Reading the variants of a minibinder against a Skermanella protein

The target is a zinc/iron-chelating domain-containing protein from Skermanella, or possibly one domain of it: MADDLRRRLIALYADLGAHTEPECAGSRCAKPLSCCAPMYCDLAGDFAREHWGVRLEPGWHPTLPFMGPAGCTVAPHLRPICTAHTCEVNEQGCKKGDEAWTNRYYDLIEEIGRIEELVLGKRGI

The starting design is a 66-residue minibinder: MKKDSPYTVEERLESMALILRWALRFFVSRYKKNGKKPSSKDMYDFLSQFYEPELLKKLLEFIKKQ

Here is the predicted structure of the unmutated complex.
């Protein structure tokens, strides 16, 4: 059923977000805003509205509308580009010295892509 | 349990190139909604915020082959 596939998709994105989040939490990243930028927030808003019927509401962060005290407040499945982003991989597509992390990352990306195409008609990653 | 067999470098780059194409589709779509077309510089500036230069170079080469 389409509802089952959407629940699976939400769960897979949550797993992907948990997989990439440890290095991308704003307070621990060397970059001033992690890899966040207002343009990516705009894309998340478009995606959430178009594919999930969700209107993202800005908060009070001075430059990143959806950034809260514990990180981004947007659910992982509503921001697929941001959720899939990682600085951990090199030009060979892997996290050096961590094959298990690398394999799980691509397992998640591939399964998300398969289910998302069935449900949304376009891959969100 | 996940498979122990690793993805090849090519398979990894293919997966990342699909992410890049997806990001580009949304980026271009926002320009079209405003009656505009992104320049080559606009696209590079967008992508370089997302990817390190060496990785971006390889992904763009891979996309051209696709």
């Amino acid at each position: 059923m389409a509802d089952d596939l959407r629940r699976r998709l939400i769960a897979l994105y949550a797993d992907l977000g948990a997989h990439t989040e440890p290095e991308c939490a704003g307070s621990r990243c060397a970059k001033p805003l992690s890899c966040c930028a207002p343009m990516y927030c705009d894309l998340a808003g478009d995606f959430a509205r178009e594919h999930w019927g969700v209107r993202l509401e800005p908060g009070w962060h001075p430059t990143l509308p959806f950034m809260g005290p514990a990180g981004c407040t947007v659910a992982p499945h509503l921001r697929p580009i941001c959720t899939a982003h990682t600085c951990e991989v090199n030009e060979q597509g892997c996290k050096k010295g961590d094959e298990a992390w690398t394999n799980r990352y691509y397992d998640l990306i591939e399964e998300i892509g398969r289910i998302e195409e069935l449900v949304l008609g376009k891959r969100g990653i | 349990m996940k498979k122990d067999s690793p993805y090849t470098v090519e398979e990894r780059l293919e997966s990342m190139a699909l992410i890049l194409r997806w990001a580009l589709r949304f980026f271009v779509s926002r320009y079209k909604k405003n009656g505009k077309k992104p320049s080559s510089k606009d696209m590079y500036d967008f992508l370089s915020q997302f990817y390190e230069p060496e990785l971006l170079k390889k992904l763009l080469e891979f996309i051209k082959k696709q």

The binder lays its first helix across a hydrophobic stretch of the target that includes L43, F47, I81 and A84. Toward one end are target Y106 and the loop from V89 to C94, and toward the other are the acidic D42 and D46. The binder's second helix and the following loop cover target M39, Y40 and H85. All structures and binding changes here are computed predictions, not measurements.

When R12S and F50L are applied, contact with the target should weaken. In the starting design, binder R12 lies against target G93, T102 and Y106 and hydrogen bonds to the Q92 backbone, while binder F50 covers target Y40, I81 and H85. Both replacements are smaller, but the variant has no reliable modelled placement, and neither can be blamed alone.

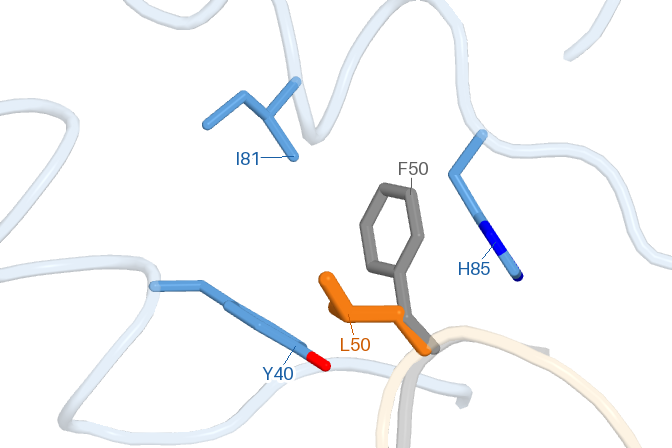
F50L overlaid on the earlier pose, with the old side chain gray, the new one orange, and target Y40, I81 and H85 blue. Each close-up shows one of several predicted models, with close polar atoms joined by dashes; the text counts only contacts that most of the models share.

It would seem that L13R leaves predicted affinity lower. Binder L13, in the first helix, only grazes target E91, and the arginine variant cannot be placed with confidence. So slight a contact does not explain the loss.

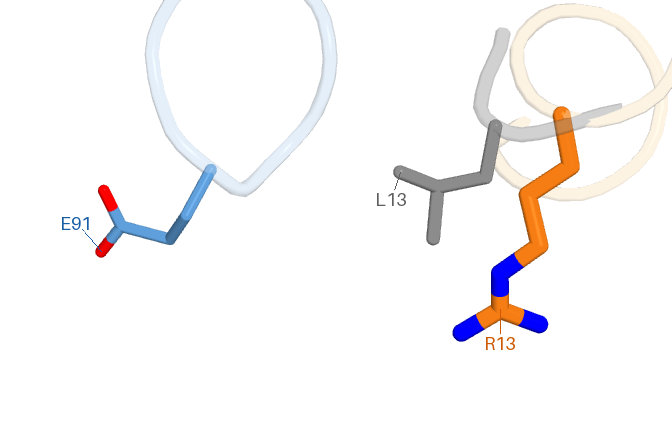
L13R beside target E91.

The F46I variant is predicted to bind about as tightly as the running best, still the starting design. In the second helix, isoleucine keeps contact with target M39 and Y40, loses L43 and adds a backbone hydrogen bond to Y40. These changes may offset each other, and F46 stays.

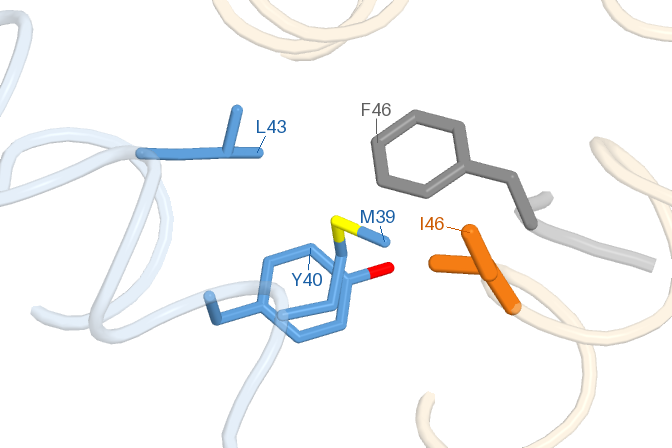
F46I with target M39, Y40 and L43.

Consider L13N. Relative to the running best, predicted affinity is lowered, and no dependable binding arrangement emerges. Since arginine and asparagine both do worse at a position that hardly meets the target, the leucine may be supporting the binder's own fold.

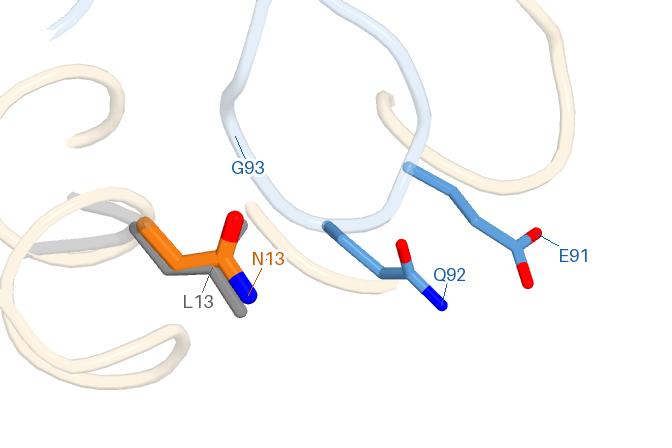
L13N near target E91, Q92 and G93.

Assuming the binder acquires Y7F and I19R, the complex is expected to be less stable. Binder Y7, in the opening loop, hydrogen bonds to target D107, and binder I19 rests on target A84 and I109. Removing the hydroxyl or putting a charge on that nonpolar patch could each hurt, though the variant's geometry is uncertain.

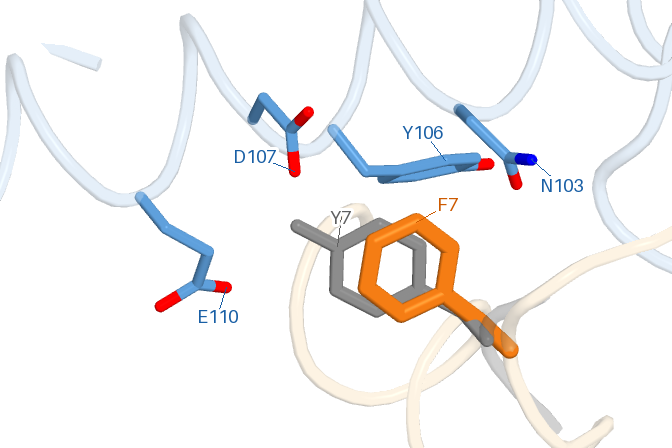
Y7F overlaid on the earlier pose, with target N103, Y106, D107 and E110.

With R12V, the binder is predicted to bind far more weakly than the running best. This isolates position 12 in the first helix. There is no trustworthy placement to inspect, but a short, branched valine probably cannot span target G93, T102 and Y106 as arginine does.

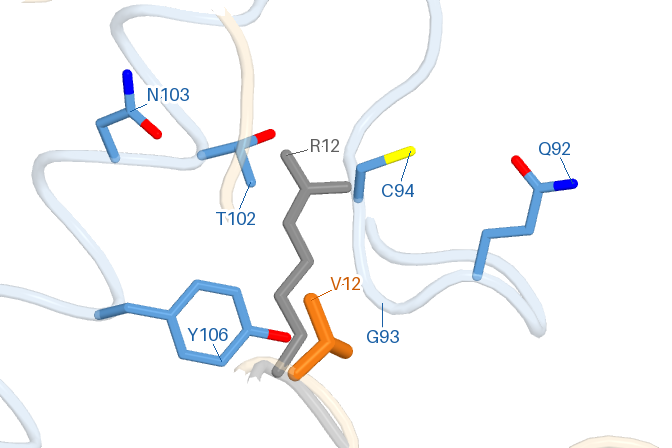
R12V overlaid on the earlier pose, near target Q92, G93, T102 and Y106.

When V9G and M16I are applied, contact with the target should weaken greatly. Binder V9 touches target Q92, and binder M16 reaches target V89 and Y106. Glycine can loosen a helix, and isoleucine lacks methionine's reach. Either could matter, and the modelled complex is too uncertain to say more.

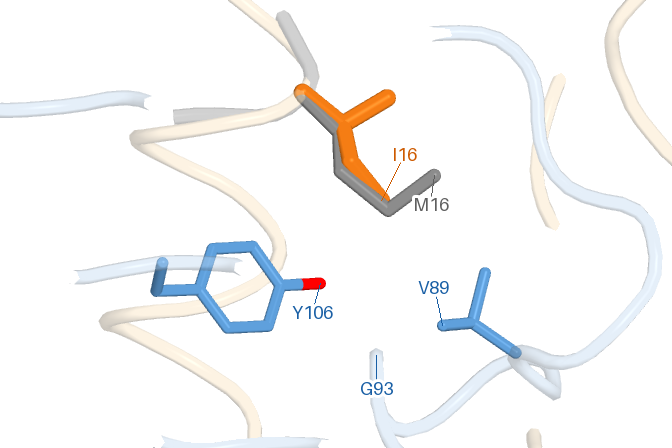
M16I overlaid on the earlier pose, with target V89, G93 and Y106.

R12F appears to leave predicted affinity far lower. The variant finds no convincing fit, so bulk alone seems insufficient here. A rigid ring offers neither arginine's flexibility nor its polar tip between the target's loop and Y106.

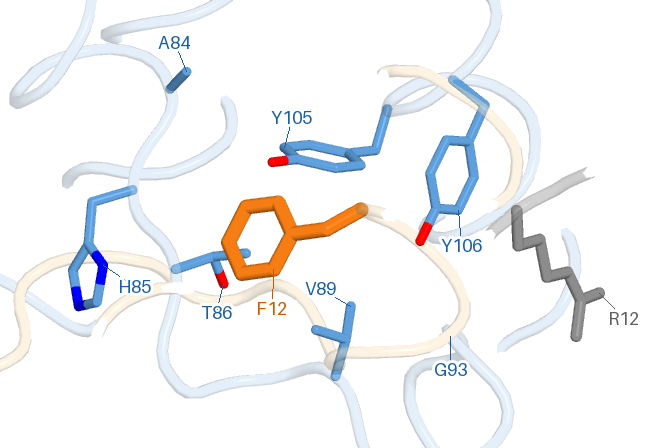
R12F overlaid on the earlier pose, near target V89, G93, Y105 and Y106.

The L18K variant is predicted to bind more tightly than the running best, and the mutation is carried forward. Binder L18, in the first helix, only brushes target R123. Lysine puts a like charge near that arginine, and binder F50 loses its backbone hydrogen bond to target H85, so the contacts do not account for the gain.

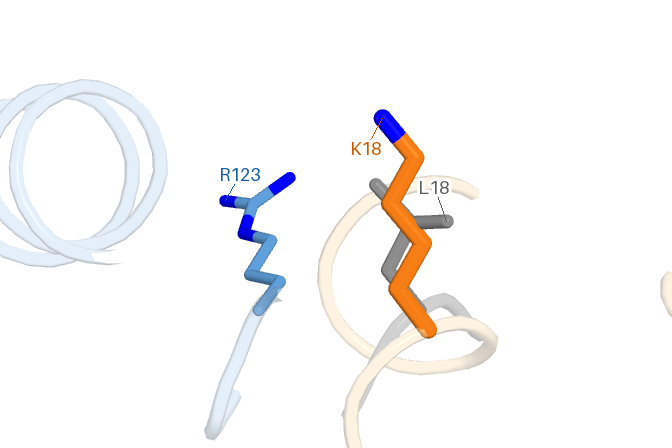
L18K beside target R123.

Consider W22F, added to L18K. Predicted affinity is raised, making this the running best. The first-helix tryptophan contacts target F47, I81, R123 and G124 and hydrogen bonds to the G124 backbone. Phenylalanine gives up that bond and R123 but picks up P80 and I125, suggesting that the smaller ring sits better in this largely nonpolar pocket. Binder F50 also gains contact with target C82.

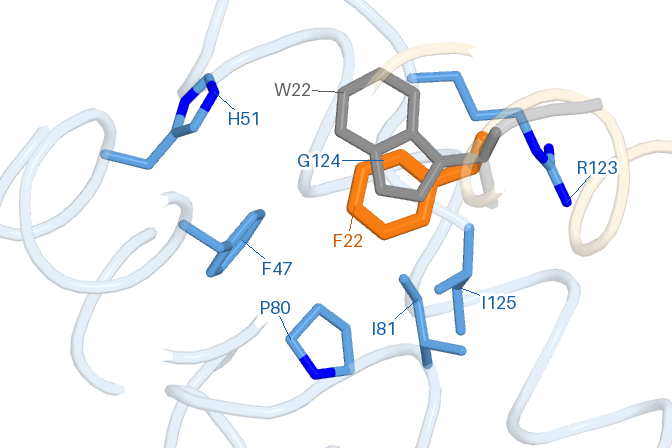
W22F among target F47, P80, I81, R123, G124 and I125.

Assuming the binder acquires M16Q, the complex should be about as stable as before. Glutamine stays against target V89 and hydrogen bonds to Y105 and Y106, while binder I19 loses contact with target I109. New polar bonds may just balance the lost packing, and the mutation is not kept.

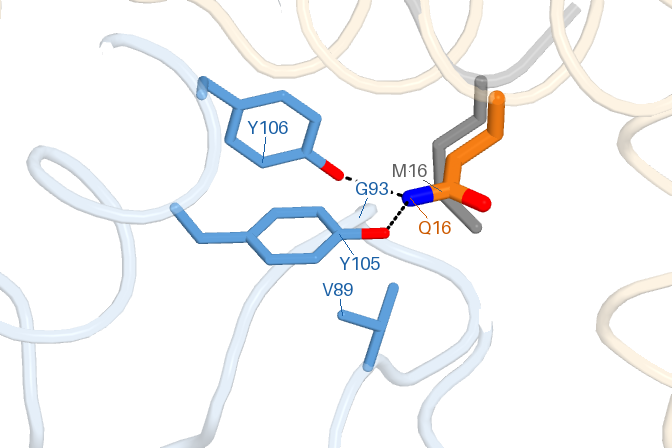
M16Q with target V89, G93, Y105 and Y106.

With K33E and F46W, the binder is predicted to bind more weakly than the running best. Binder K33 forms a salt bridge with target D46, though it also sits near R49, and glutamate makes no lasting contact. Tryptophan at 46 keeps target M39 and Y40 but loses L43 and the backbone bond to Y40. Binder F22 also loses target P80 and I125, so the cost may be spread out.

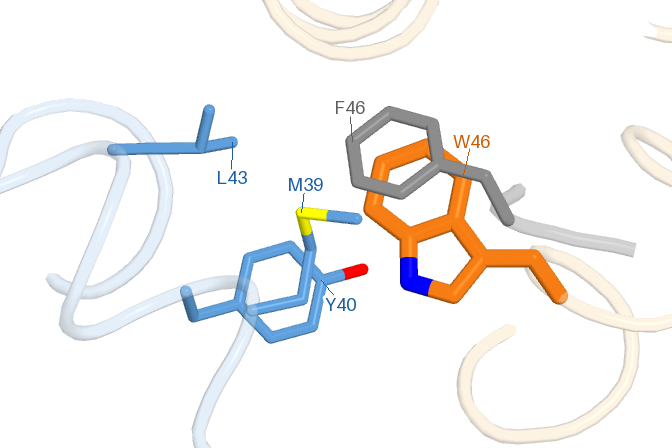
F46W with target M39, Y40 and L43.

When R12T and E54A are applied, contact with the target should weaken sharply. Binder E54, in the third helix, scarcely reaches target E91, whereas R12 lies along target G93, T102 and Y106. Earlier results make the short threonine the likelier cause, but it is not isolated and the variant cannot be placed reliably.

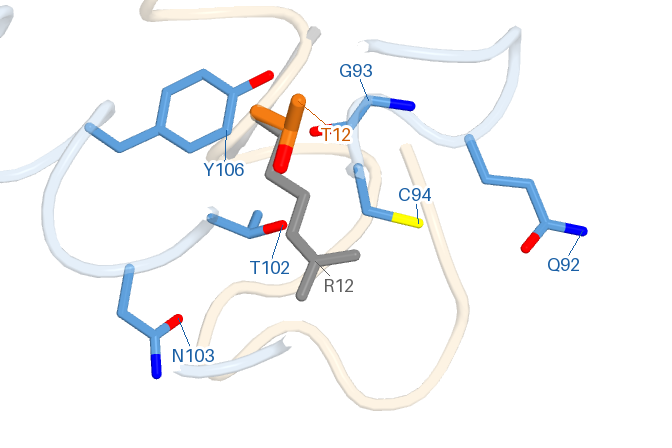
R12T overlaid on the earlier pose, near target G93, C94, T102 and Y106.

It would seem that R12Q leaves predicted affinity far lower, again with no clear binding geometry. Glutamine is polar and flexible, but shorter than arginine and uncharged. In the running best, R12 no longer hydrogen bonds to target Q92, so its value probably lies more in its shape or charge than in that bond.

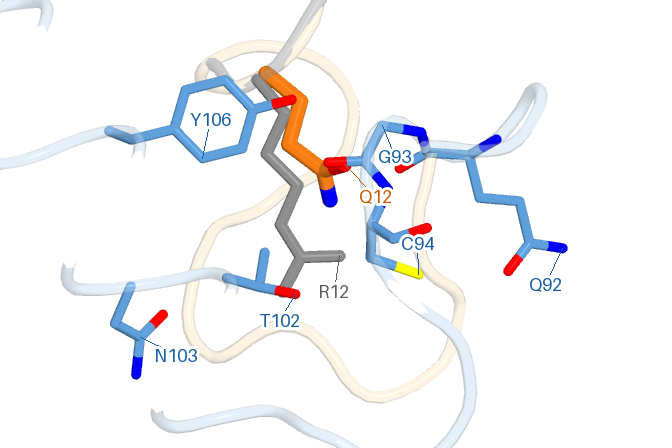
R12Q overlaid on the earlier pose, near target Q92, G93, T102 and Y106.

The variant with P6S and R30Q is predicted to bind less tightly than the running best. In the opening loop, serine trades proline's packing against target E99 for a hydrogen bond. In the first helix, R30 rests on target D42 and L43 and forms a salt bridge with D46, while glutamine only skims the two acids. Losing that grip is a plausible cause, although the serine may contribute.

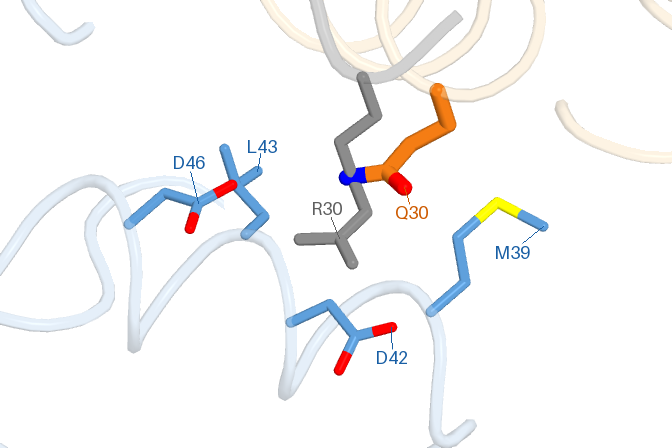
R30Q with target M39, D42, L43 and D46.

Consider F26L with F50L. Predicted affinity is raised, and both are carried forward. Leucine at 26, in the first helix, keeps target L43 and exchanges D46 and F47 for I81. Leucine at loop position 50 keeps target Y40 and H85, sheds C35, I81 and C82, and restores the backbone hydrogen bond to H85. Binder R30 gains a salt bridge with target D42, so the smaller side chains may let the binder settle better. F50L also appeared in the losing pair with R12S, which shows why a pair's result cannot be assigned to each member.

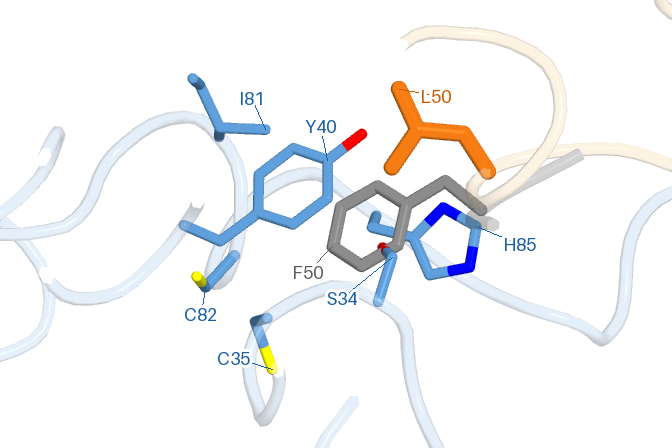
F50L among target C35, Y40, I81, C82 and H85.

Assuming the binder acquires R30Y, the complex should be about as stable as before. Tyrosine loses the salt bridges to target D42 and D46, but lies against M39, D42 and L43 and hydrogen bonds to D42. Binder K18 also pairs with target E110. These contacts seem to compensate, and R30 stays.

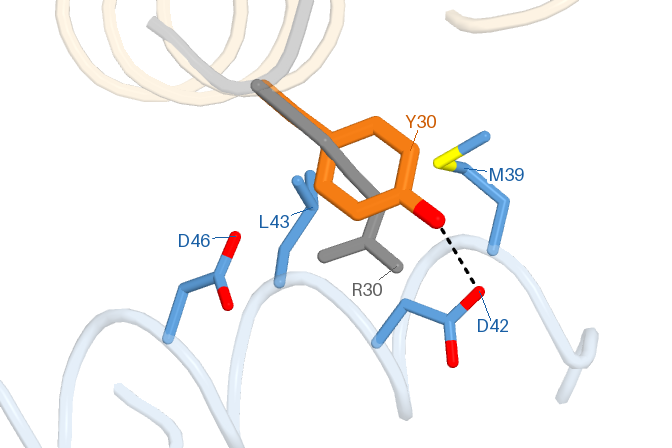
R30Y with target M39, D42, L43 and D46.

With R12F made on the current running best, the binder is predicted to bind far more weakly. Arginine still lies against target G93, T102 and Y106, and the ring again yields no credible placement. Gains elsewhere apparently have not made this position more tolerant.

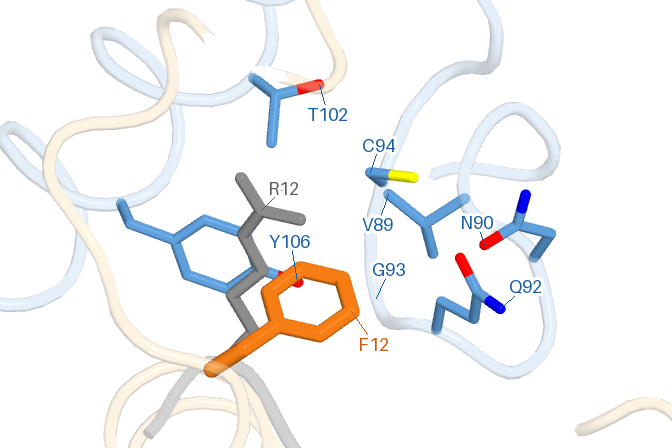
R12F overlaid on the earlier pose, near target V89, G93, T102 and Y106.

When M16Q and L50Q are applied, contact with the target should strengthen, and both are kept. Binder Q16 retains methionine's packing against target V89 and Y106 and adds hydrogen bonds to Y105 and Y106. Binder Q50 preserves leucine's contacts with target Y40 and H85, including the backbone bond, and binder R12 now reaches target C94. An amide plausibly suits the tyrosines, but M16Q alone was neutral on an earlier design, so the gain could come from either mutation or their context.

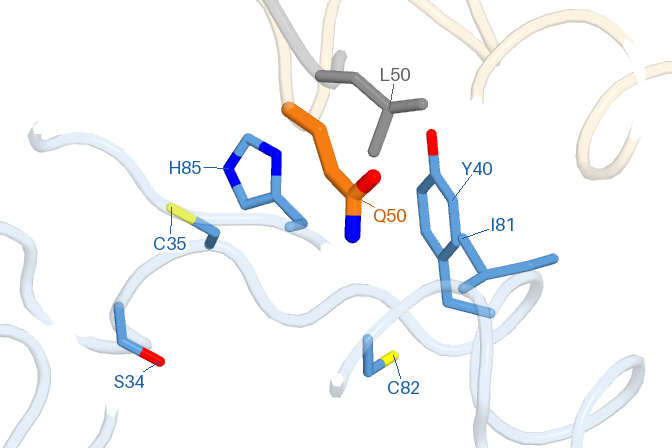
L50Q among target C35, Y40, I81, C82 and H85.

That variant is the best overall and is predicted to bind far better than the start. It carries M16Q, L18K, W22F, F26L and F50Q: MKKDSPYTVEERLESQAKILRFALRLFVSRYKKNGKKPSSKDMYDFLSQQYEPELLKKLLEFIKKQ

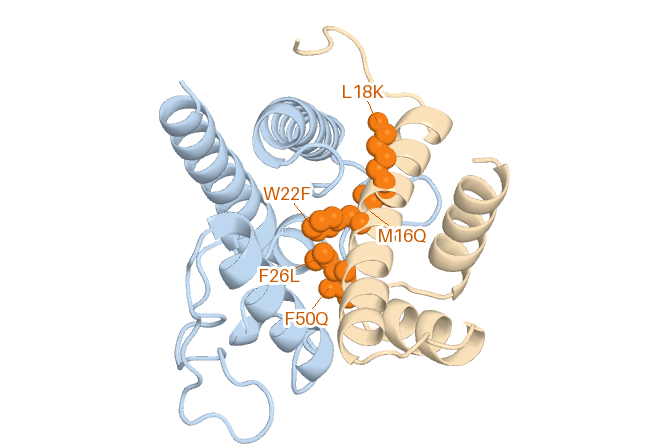
The final complex, with the target pale blue, the binder pale orange and side chains that differ from the start as orange spheres.

For this target, the predictions most clearly favor arginine at binder position 12, lying between the target's G93 loop and Y106. Along the same helix they favor a nonpolar face of moderate bulk, with I19, F22 and L26 covering target L43, F47, I81 and A84. Position 30 does best with a long side chain that both touches target L43 and bonds to the neighboring acidic patch, whether arginine or tyrosine. Position 16 accepts methionine or glutamine beside the target's tyrosines, and lysine is preferred to leucine at 18 for unclear reasons.

Over target Y40, the predictions accept phenylalanine or isoleucine at binder position 46, and position 50 needs no aromatic ring. They argue against replacing R12 or making L13 polar. A charge at 19, a shorter side chain at 30, an acid at 33 and tryptophan at 46 also deserve caution, though each appears only alongside another mutation.